The target was the FAS1-like dehydratase domain-containing protein.

Target sequence: MRFFEDLQVGQRRELGSYMFTAEEIKRFAQQFDPQRFHLDEEEGRNSLFGGLAASGWHVGSVCMKLIVADNQRLAEIARSRGEAIAVGGPSPGFRELRWLKPVLAGDTITFSSEIDSLRASASRPQWGILQARNTGTNQRGELVFSVLASAFVPRRNNG

Starting minibinder: MNVFDMSEEELDKFLDDYYKKFGSYDPLADFKLEMRMMAEDKDPDALETLKKRGMDKLVKFIYGE

Predicted starting complex, target first:
């Protein structure tokens, strides 16, 4: 996680990639979203998705997993340099969640985050609020996932 | 910075309620809350819709403890 003072609107970071294998799509769907077109290749091909499709919940979960992983990476970098570690706060909300295209078995999705806005908390001087657009793009360059997410971010100076 | 429509009071209440319930920042609890928010953003009756679709494990994950 970064400190509020180190953030700037328009900053981008690549969060990483994830390959949606048929095995992983079915494993997630079996537990959380057991629709036939997420569990069976023929049903997927015959559906509006045109193939075995990942649950939208699976796509969103991977995005959040990669955000957490990237924040852990930044914390480790700060620790190795003897710097203060920014510990983030919870998300107060989402806007504009979109599953724009099917994610099919064999697709690799690359997730990115771009800072949309920053707001210092007037009443809680240890916090700022980050709003970022998190996106997923497939191996063909197509946007498949988008959300405007928010989180509490620590302030280095506490107001 | 008028891109997020929550008031200072709403943000304060959210933060207080979160820490009262969970004691500290908990990434798993936050993830479950985020999934709930995504569901309700798409469908105000998300709990009932997910139940009707037989997604009982997802319902337990995002609405239950």
């Amino acid at each position: 996680m970064r400190f509020f003072e180190d953030l700037q609107v328009g900053q981008r970071r690549e969060l990483g990639s994830y390959m949606f294998t048929a095995e992983e799509i079915k494993r997630f769907a079996q537990q959380f979203d057991p629709q036939r077109f997420h569990l069976d290749e023929e049903e997927g091909r015959n559906s509006l998705f045109g193939g075995l499709a990942a649950s939208g919940w699976h796509v969103g979960s991977v995005c959040m997993k990669l955000i957490v992983a990237d924040n852990q990476r930044l914390a480790e970098i700060a620790r190795s340099r003897g710097e203060a570690i920014a510990v983030g706060g919870p998300s107060p909300g989402f806007r504009e969640l979109r599953w724009l295209k099917p994610v099919l078995a064999g697709d690799t999705i690359t997730f990115s985050s771009e800072i949309d806005s920053l707001r210092a908390s007037a009443s809680r001087p240890q916090w700022g609020i980050l709003q970022a657009r998190n996106t997923g793009t497939n191996q063909r360059g197509e946007l498949v996932f988008s959300v405007l997410a928010s989180a509490f971010v620590p302030r280095r100076n506490n107001g | 910075m008028n891109v997020f429509d929550m008031s200072e009071e709403e943000l304060d209440k959210f933060l207080d309620d979160y820490y009262k319930k969970f004691g500290s920042y908990d990434p798993l609890a936050d993830f479950k809350l985020e999934m709930r928010m995504m569901a309700e953003d798409k469908d105000p009756d998300a709990l009932e819709t997910l139940k009707k679709r037989g997604m009982d494990k997802l319902v337990k994950f995002i609405y239950g403890e």

All structures and effects on binding described here came from computed models of the complex, and none was measured.

## Step 1: L11G

L11, in the binder's first helix, lay against target residues P92, I129 and F152. With glycine in its place, the design was predicted to bind worse, and the starting sequence remained the incumbent, the best design so far. The variant had no reliable bound model. Glycine probably left this hydrophobic patch uncovered and may also have loosened the helix.

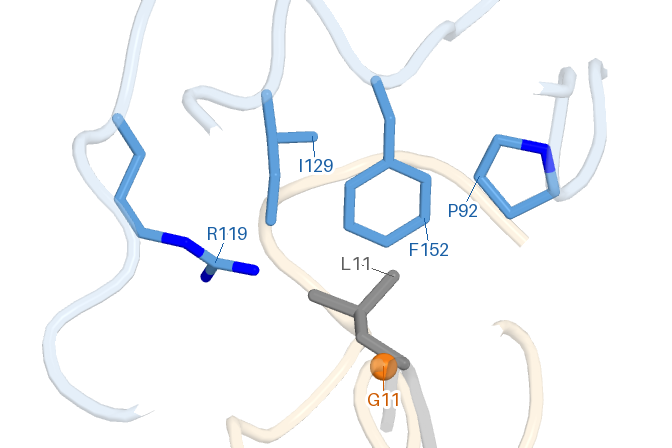
L11G, with the old side chain in gray, the new residue in orange, and target residues P92, R119, I129 and F152 in blue. Throughout, dashed lines are the polar contacts of just the one model drawn; the description keeps to bonds found in a majority of the models.

## Step 2: S7D and F61M

The binder's loop residue S7 only grazed target R119, while F61 in helix 4 rested on target F32. Together, S7D and F61M were expected to hurt, and neither was kept. The complex could not be modelled with confidence. Loss of an aromatic pairing was a plausible cause, but its effect could not be separated from that of the added charge.

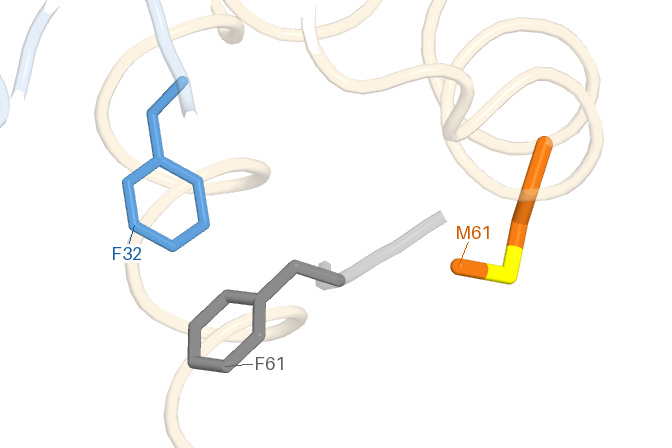
F61M beside target F32, with the variant overlaid on the incumbent's pose.

## Step 3: Y18L and E34V

Y18 in binder helix 1 leaned on target P90, and E34 in helix 2 met target M64 and S91. The variant carrying Y18L and E34V was predicted to bind worse and was dropped. Its placement on the target was uncertain. Leucine may have covered the proline less well than an aromatic ring, or the short, branched valine may have suited the helix poorly.

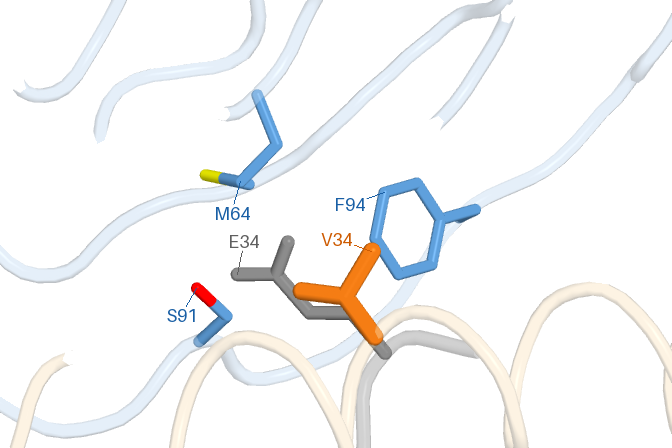
E34V with target M64, S91 and F94.

## Step 4: D16A and Y25I

D16 in binder helix 1 formed a salt bridge with target R124, and Y25 in the following loop lay along target G88, G89 and P90. Introducing D16A and Y25I was expected to hurt, so the incumbent stood. No dependable binding mode emerged. The pair removed both a complementary charge and a flat ring suited to glycine-rich backbone, and either loss could have mattered.

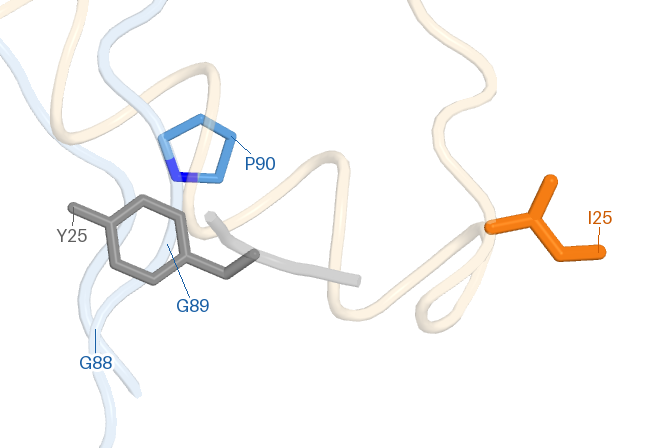
Y25I near target G88, G89 and P90, with the variant overlaid on the incumbent's pose.

## Step 5: F4M

F4, in the binder's N-terminal loop, touched target Q131. F4M was predicted to bind better and became the incumbent.

The methionine kept that contact and also reached target S117, L118, R119 and I129. Nearby, binder N2 met target R95, binder V3 made a backbone hydrogen bond to target R119, and binder E8 settled against target A122. Farther away, binder Y25 lost target G88. A flexible, unbranched side chain probably followed the surface of these strands more closely than a rigid ring could, drawing the loop in with it.

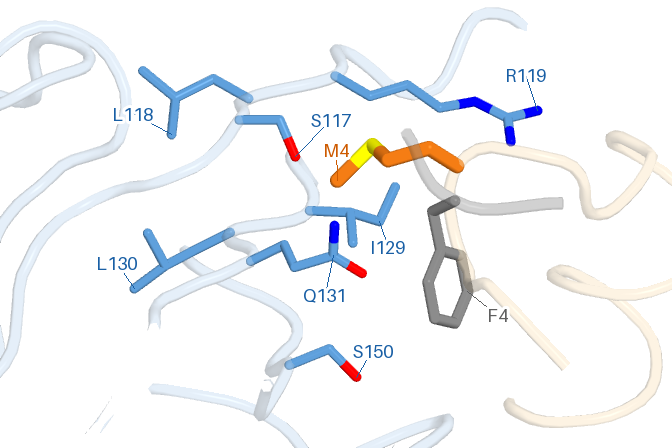
F4M among target S117, L118, R119, I129 and Q131.

## Step 6: E8D, M37H and L58F

E8 in binder helix 1 paired with target R119 and hydrogen-bonded to the target's S121–S123 loop. M37 in helix 2 covered target P92, G93 and F94, while L58 in helix 4 touched target F32 and W57. The combination of E8D, M37H and L58F was expected to help, and all three were carried forward.

D8 retained the salt bridge and the bonds to the backbone of target A122 and S123. H37 covered the same residues as methionine and added a hydrogen bond to the backbone of target S91, and F58 set a ring against leucine's aromatic partners. Elsewhere, binder R53 gained a salt bridge with target D33, while binder V3 and K42 lost hydrogen bonds. The new polar contacts or fuller aromatic packing could have explained the gain, but no substitution was tested alone.

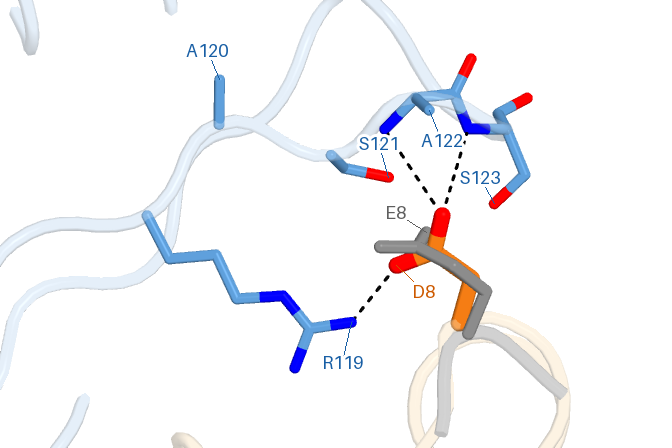
E8D beside target R119, S121, A122 and S123.

## Step 7: N2D and D30R

N2, near the binder's N terminus, touched target R95. D30 in helix 2 sat against target P90 and hydrogen-bonded to the backbone of target S91. With N2D and D30R, predicted binding was far worse, and the pair was discarded.

D2 formed a salt bridge with target R95, but R30 merely brushed target G89, S91 and A151, and binder Y25 came away from target G89 and P90. The damage seemed to centre on this target loop, where aspartate's hydrogen bond had gone unreplaced.

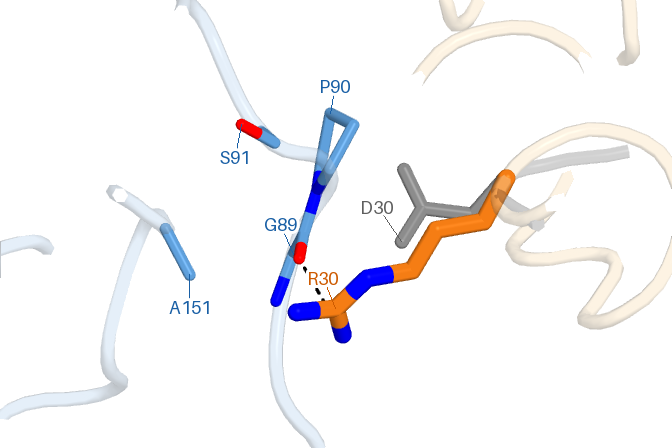
D30R with target G89, P90, S91 and A151.

## Step 8: D30R

Here D30R was made alone, again replacing the aspartate that engaged target P90 and S91. It was expected to hurt greatly, and the incumbent was retained. Although no trustworthy complex was obtained, this substitution was evidently enough to account for the preceding result. In this background, a long cationic side chain apparently could not stand in for a short hydrogen-bond acceptor.

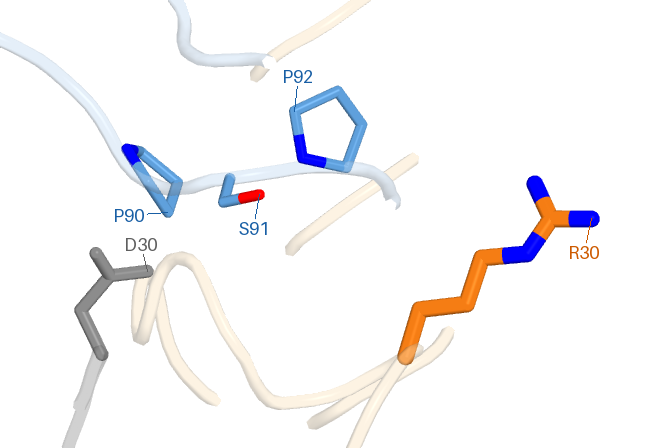
D30R near target P90, S91 and P92, with the variant overlaid on the incumbent's pose.

## Step 9: N2D

The other half of the pair, N2D, altered the binder asparagine lying against target R95. Predicted binding was essentially unchanged, and N2 stayed. The aspartate again formed its salt bridge, while binder D41 lost contact with target F94. An ion pair on a mobile terminus may have gained little over the same charges surrounded by water.

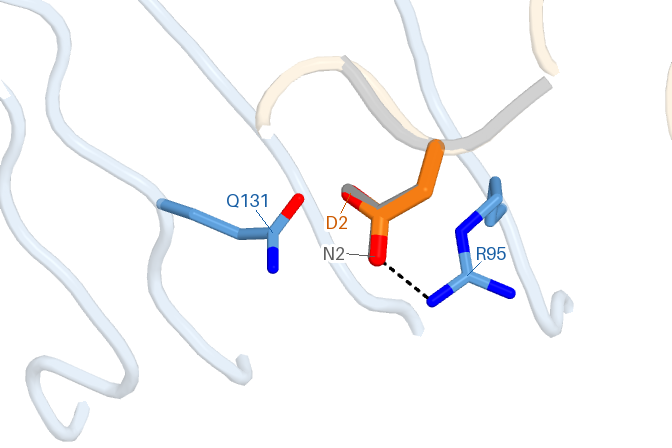
N2D with target R95 and Q131.

## Step 10: D30R and K42A

D30R was next combined with K42A, farther along binder helix 2. The aspartate had engaged target P90 and S91, and the lysine had lain across target L97 and W99. This variant was predicted to bind far worse and was set aside. Its bound arrangement was unresolved. Because D30R alone had fared similarly, the step revealed little about alanine at position 42.

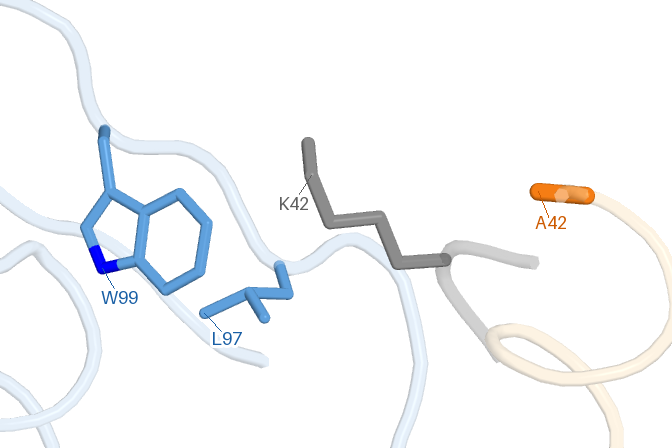
K42A beside target L97 and W99, with the variant overlaid on the incumbent's pose.

## Step 11: D8W and H37N

Binder D8 held target R119 and the backbone of A122 and S123, while binder H37 bonded to target S91 and covered P92 through F94. D8W and H37N were together expected to hurt severely, leaving the incumbent in place. There was no convincing model to inspect. Tryptophan could not supply the salt bridge, and asparagine offered less packing surface than histidine, so either might have contributed.

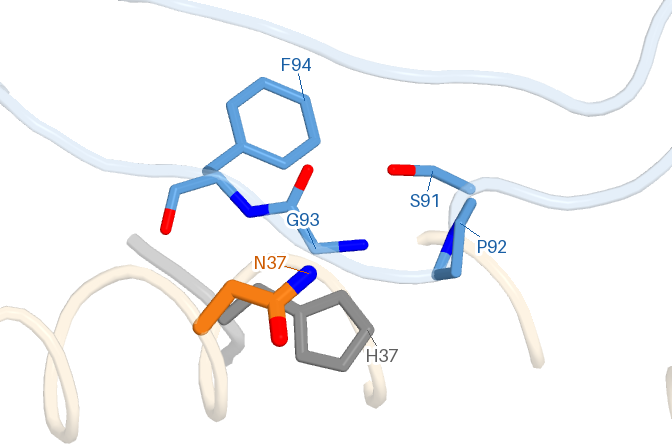
H37N along target S91, P92, G93 and F94, with the variant overlaid on the incumbent's pose.

## Step 12: D8S, F31Y and F58L

D8S replaced the binder's partner for target R119. F31Y altered a helix 2 ring that touched target S61 and M64, and F58L restored leucine opposite target F32 and W57. The resulting design was predicted to bind much worse, and none of the three was adopted.

Its contacts could not be assigned reliably. Leucine 58 had been tolerated in earlier incumbents, which cast some suspicion on the lost charge or on the cost of burying a tyrosine hydroxyl, without proving either.

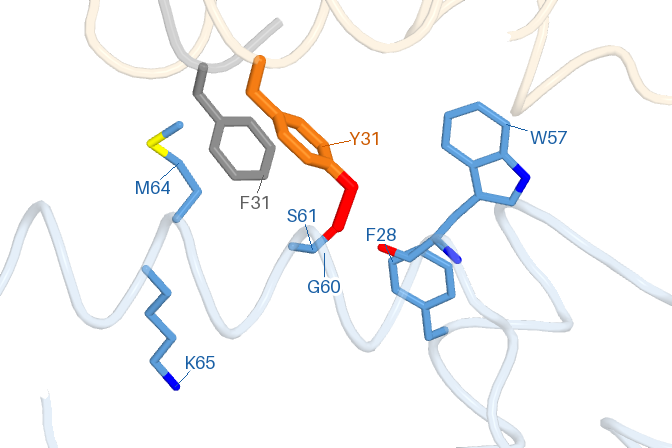
F31Y among target F28, W57, G60, S61, M64 and K65.

## Step 13: E34M and K42A

In binder helix 2, E34 lay against target M64, S91 and F94, and K42 against target L97 and W99. The pairing of E34M with K42A was expected to help, and it gave the new incumbent.

M34 nestled against target M64 and F94, whereas A42 scarcely reached the lysine's former partners. Binder M35 shifted from target W57 and M64 toward G60 and S61, and binder H37 gained packing against target S91. Replacing a carboxylate with a long nonpolar chain probably suited the greasy surroundings of position 34. Valine, tried there alongside Y18L, may have been too short. A contribution from K42A could not be excluded.

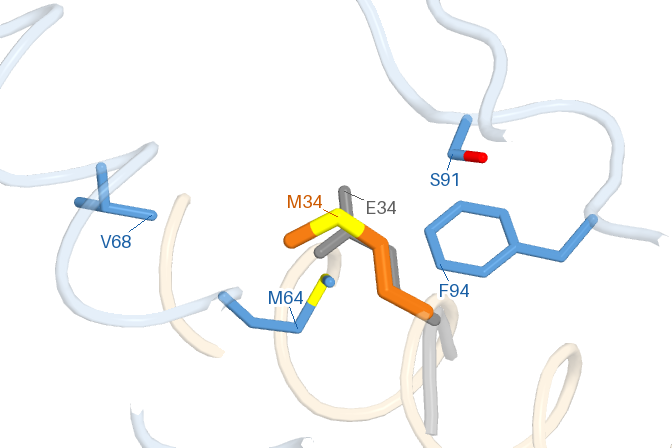
E34M with target M64, V68, S91 and F94.

## Step 14: D30R and D41E

Binder D30 still engaged target P90 and S91. D41, in the same helix, touched target R95 and hydrogen-bonded to the backbone of target E96 and L97. With D30R and D41E, the design was predicted to bind better, and both entered the incumbent.

This time R30 hydrogen-bonded to the backbone of target G88 and G89 and lay along G89 and P90. The longer E41 formed a salt bridge with target R95, kept the bond to E96 and rested on L97. Binder Y25 moved from target G89 and P90 to V87, binder L33 met target P90 and S91, and binder N2 left target R95.

Arginine at position 30 thus appeared to depend on its neighbours. A42 had not rescued it in step 10, so M34, E41 or both probably made the difference. Whether arginine itself helped or was merely tolerated remained open.

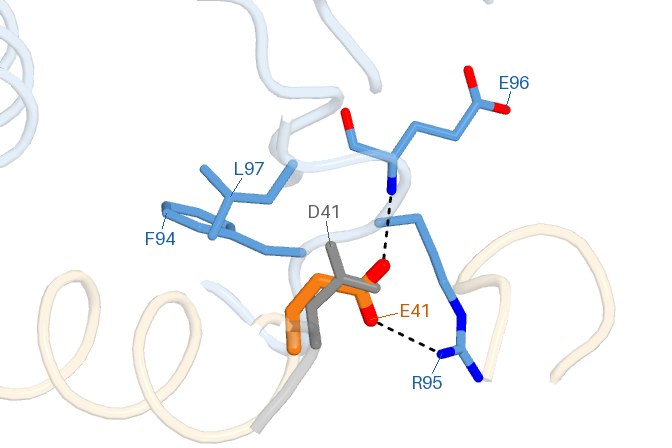
D41E beside target F94, R95, E96 and L97.

## Step 15: M34F

M34 in binder helix 2 now contacted target M64, I67 and F94. M34F was predicted to bind about equally well, so methionine was kept. The ring held the same partners and extended to target V68 and S91. The site seemed to accept either large hydrophobic residue, with no evident reward for the wider contact.

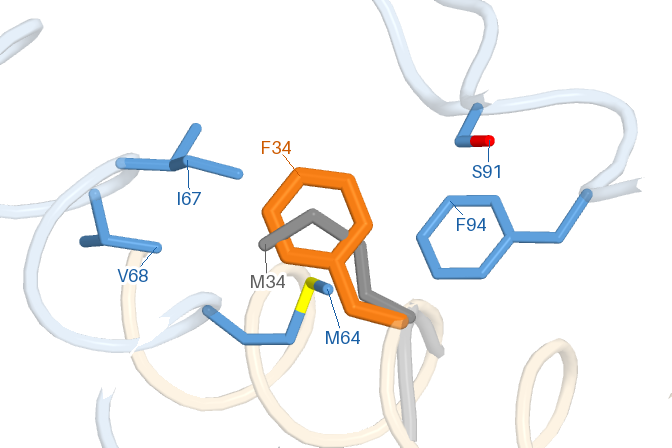
M34F among target M64, I67, V68, S91 and F94.

## Step 16: Y19M, Y25L and L33E

Y19 in binder helix 1 touched target P90, the loop residue Y25 touched target V87, and L33 in helix 2 touched target P90 and S91. Making Y19M, Y25L and L33E together was expected to hurt, and the incumbent was unchanged.

M19 only skimmed target P90, and L25 found no lasting partner. E33 hydrogen-bonded to the backbone of target S91 but gave up P90, and contacts around the binder's N terminus were reshuffled. Thinner packing over the target's V87–P90 stretch probably outweighed the new bond, though the individual effects were not separated.

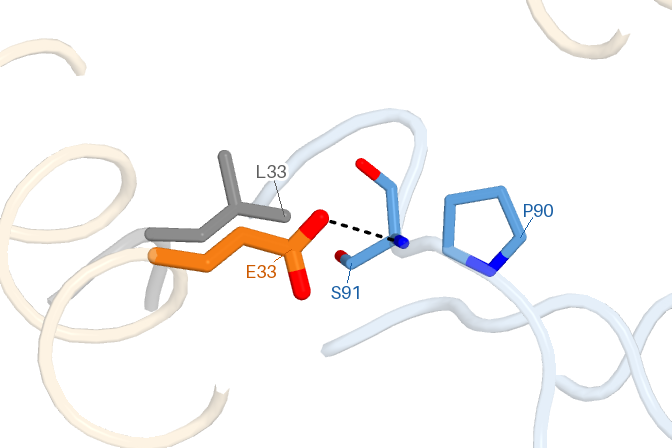
L33E with target P90 and S91.

## What the target wanted from a binder

The best design was the incumbent from step 14, which carried F4M, E8D, D30R, E34M, M37H, D41E, K42A and L58F. Its interface was modelled with confidence, and it was predicted to bind far better than the start.

Final sequence: MNVMDMSDEELDKFLDDYYKKFGSYDPLARFKLMMRHMAEEADPDALETLKKRGMDKFVKFIYGE

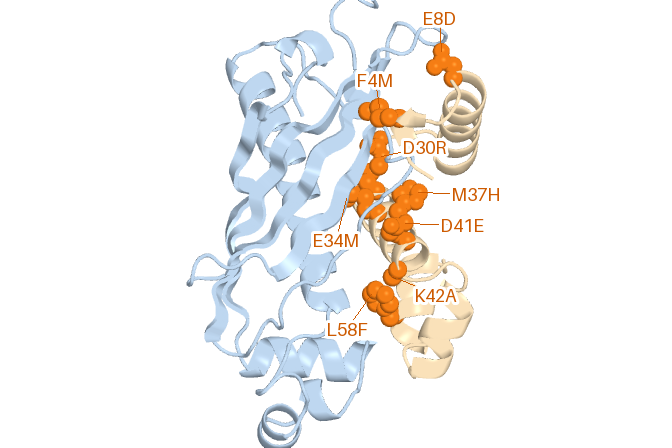
The whole final complex, with the target in pale blue, the binder in pale orange and the side chains that differ from the start as orange spheres.

The predictions favored broad nonpolar coverage of the target's P90–P92 loop and the adjoining W127, I129 and F152, supplied by binder L11, F14, L15, Y18, Y19 and L33. At binder position 4, flexible methionine was preferred to phenylalanine, the only gain traced to a single substitution. The target surface around W57, M64 and F94 was met by binder F31, M35 and M38, with methionine or phenylalanine at position 34, while binder F58 and F61 faced target F32.

Around this core, the favored designs set acidic side chains against target arginines: D8 against R119, D12 and D16 against R124, and E41 against R95. They also hydrogen-bonded to the target's loop backbone through histidine at position 37 and through position 30, where aspartate served in several backgrounds and arginine only alongside M34, E41 and A42.

The predictions argued against glycine at binder position 11, against arginine at 30 without those neighbours, and against combinations that removed the acids at 8 or 16 or the rings at 18, 19, 25 or 61. An extra salt bridge at position 2 or a larger contact surface at position 34 was not by itself expected to help.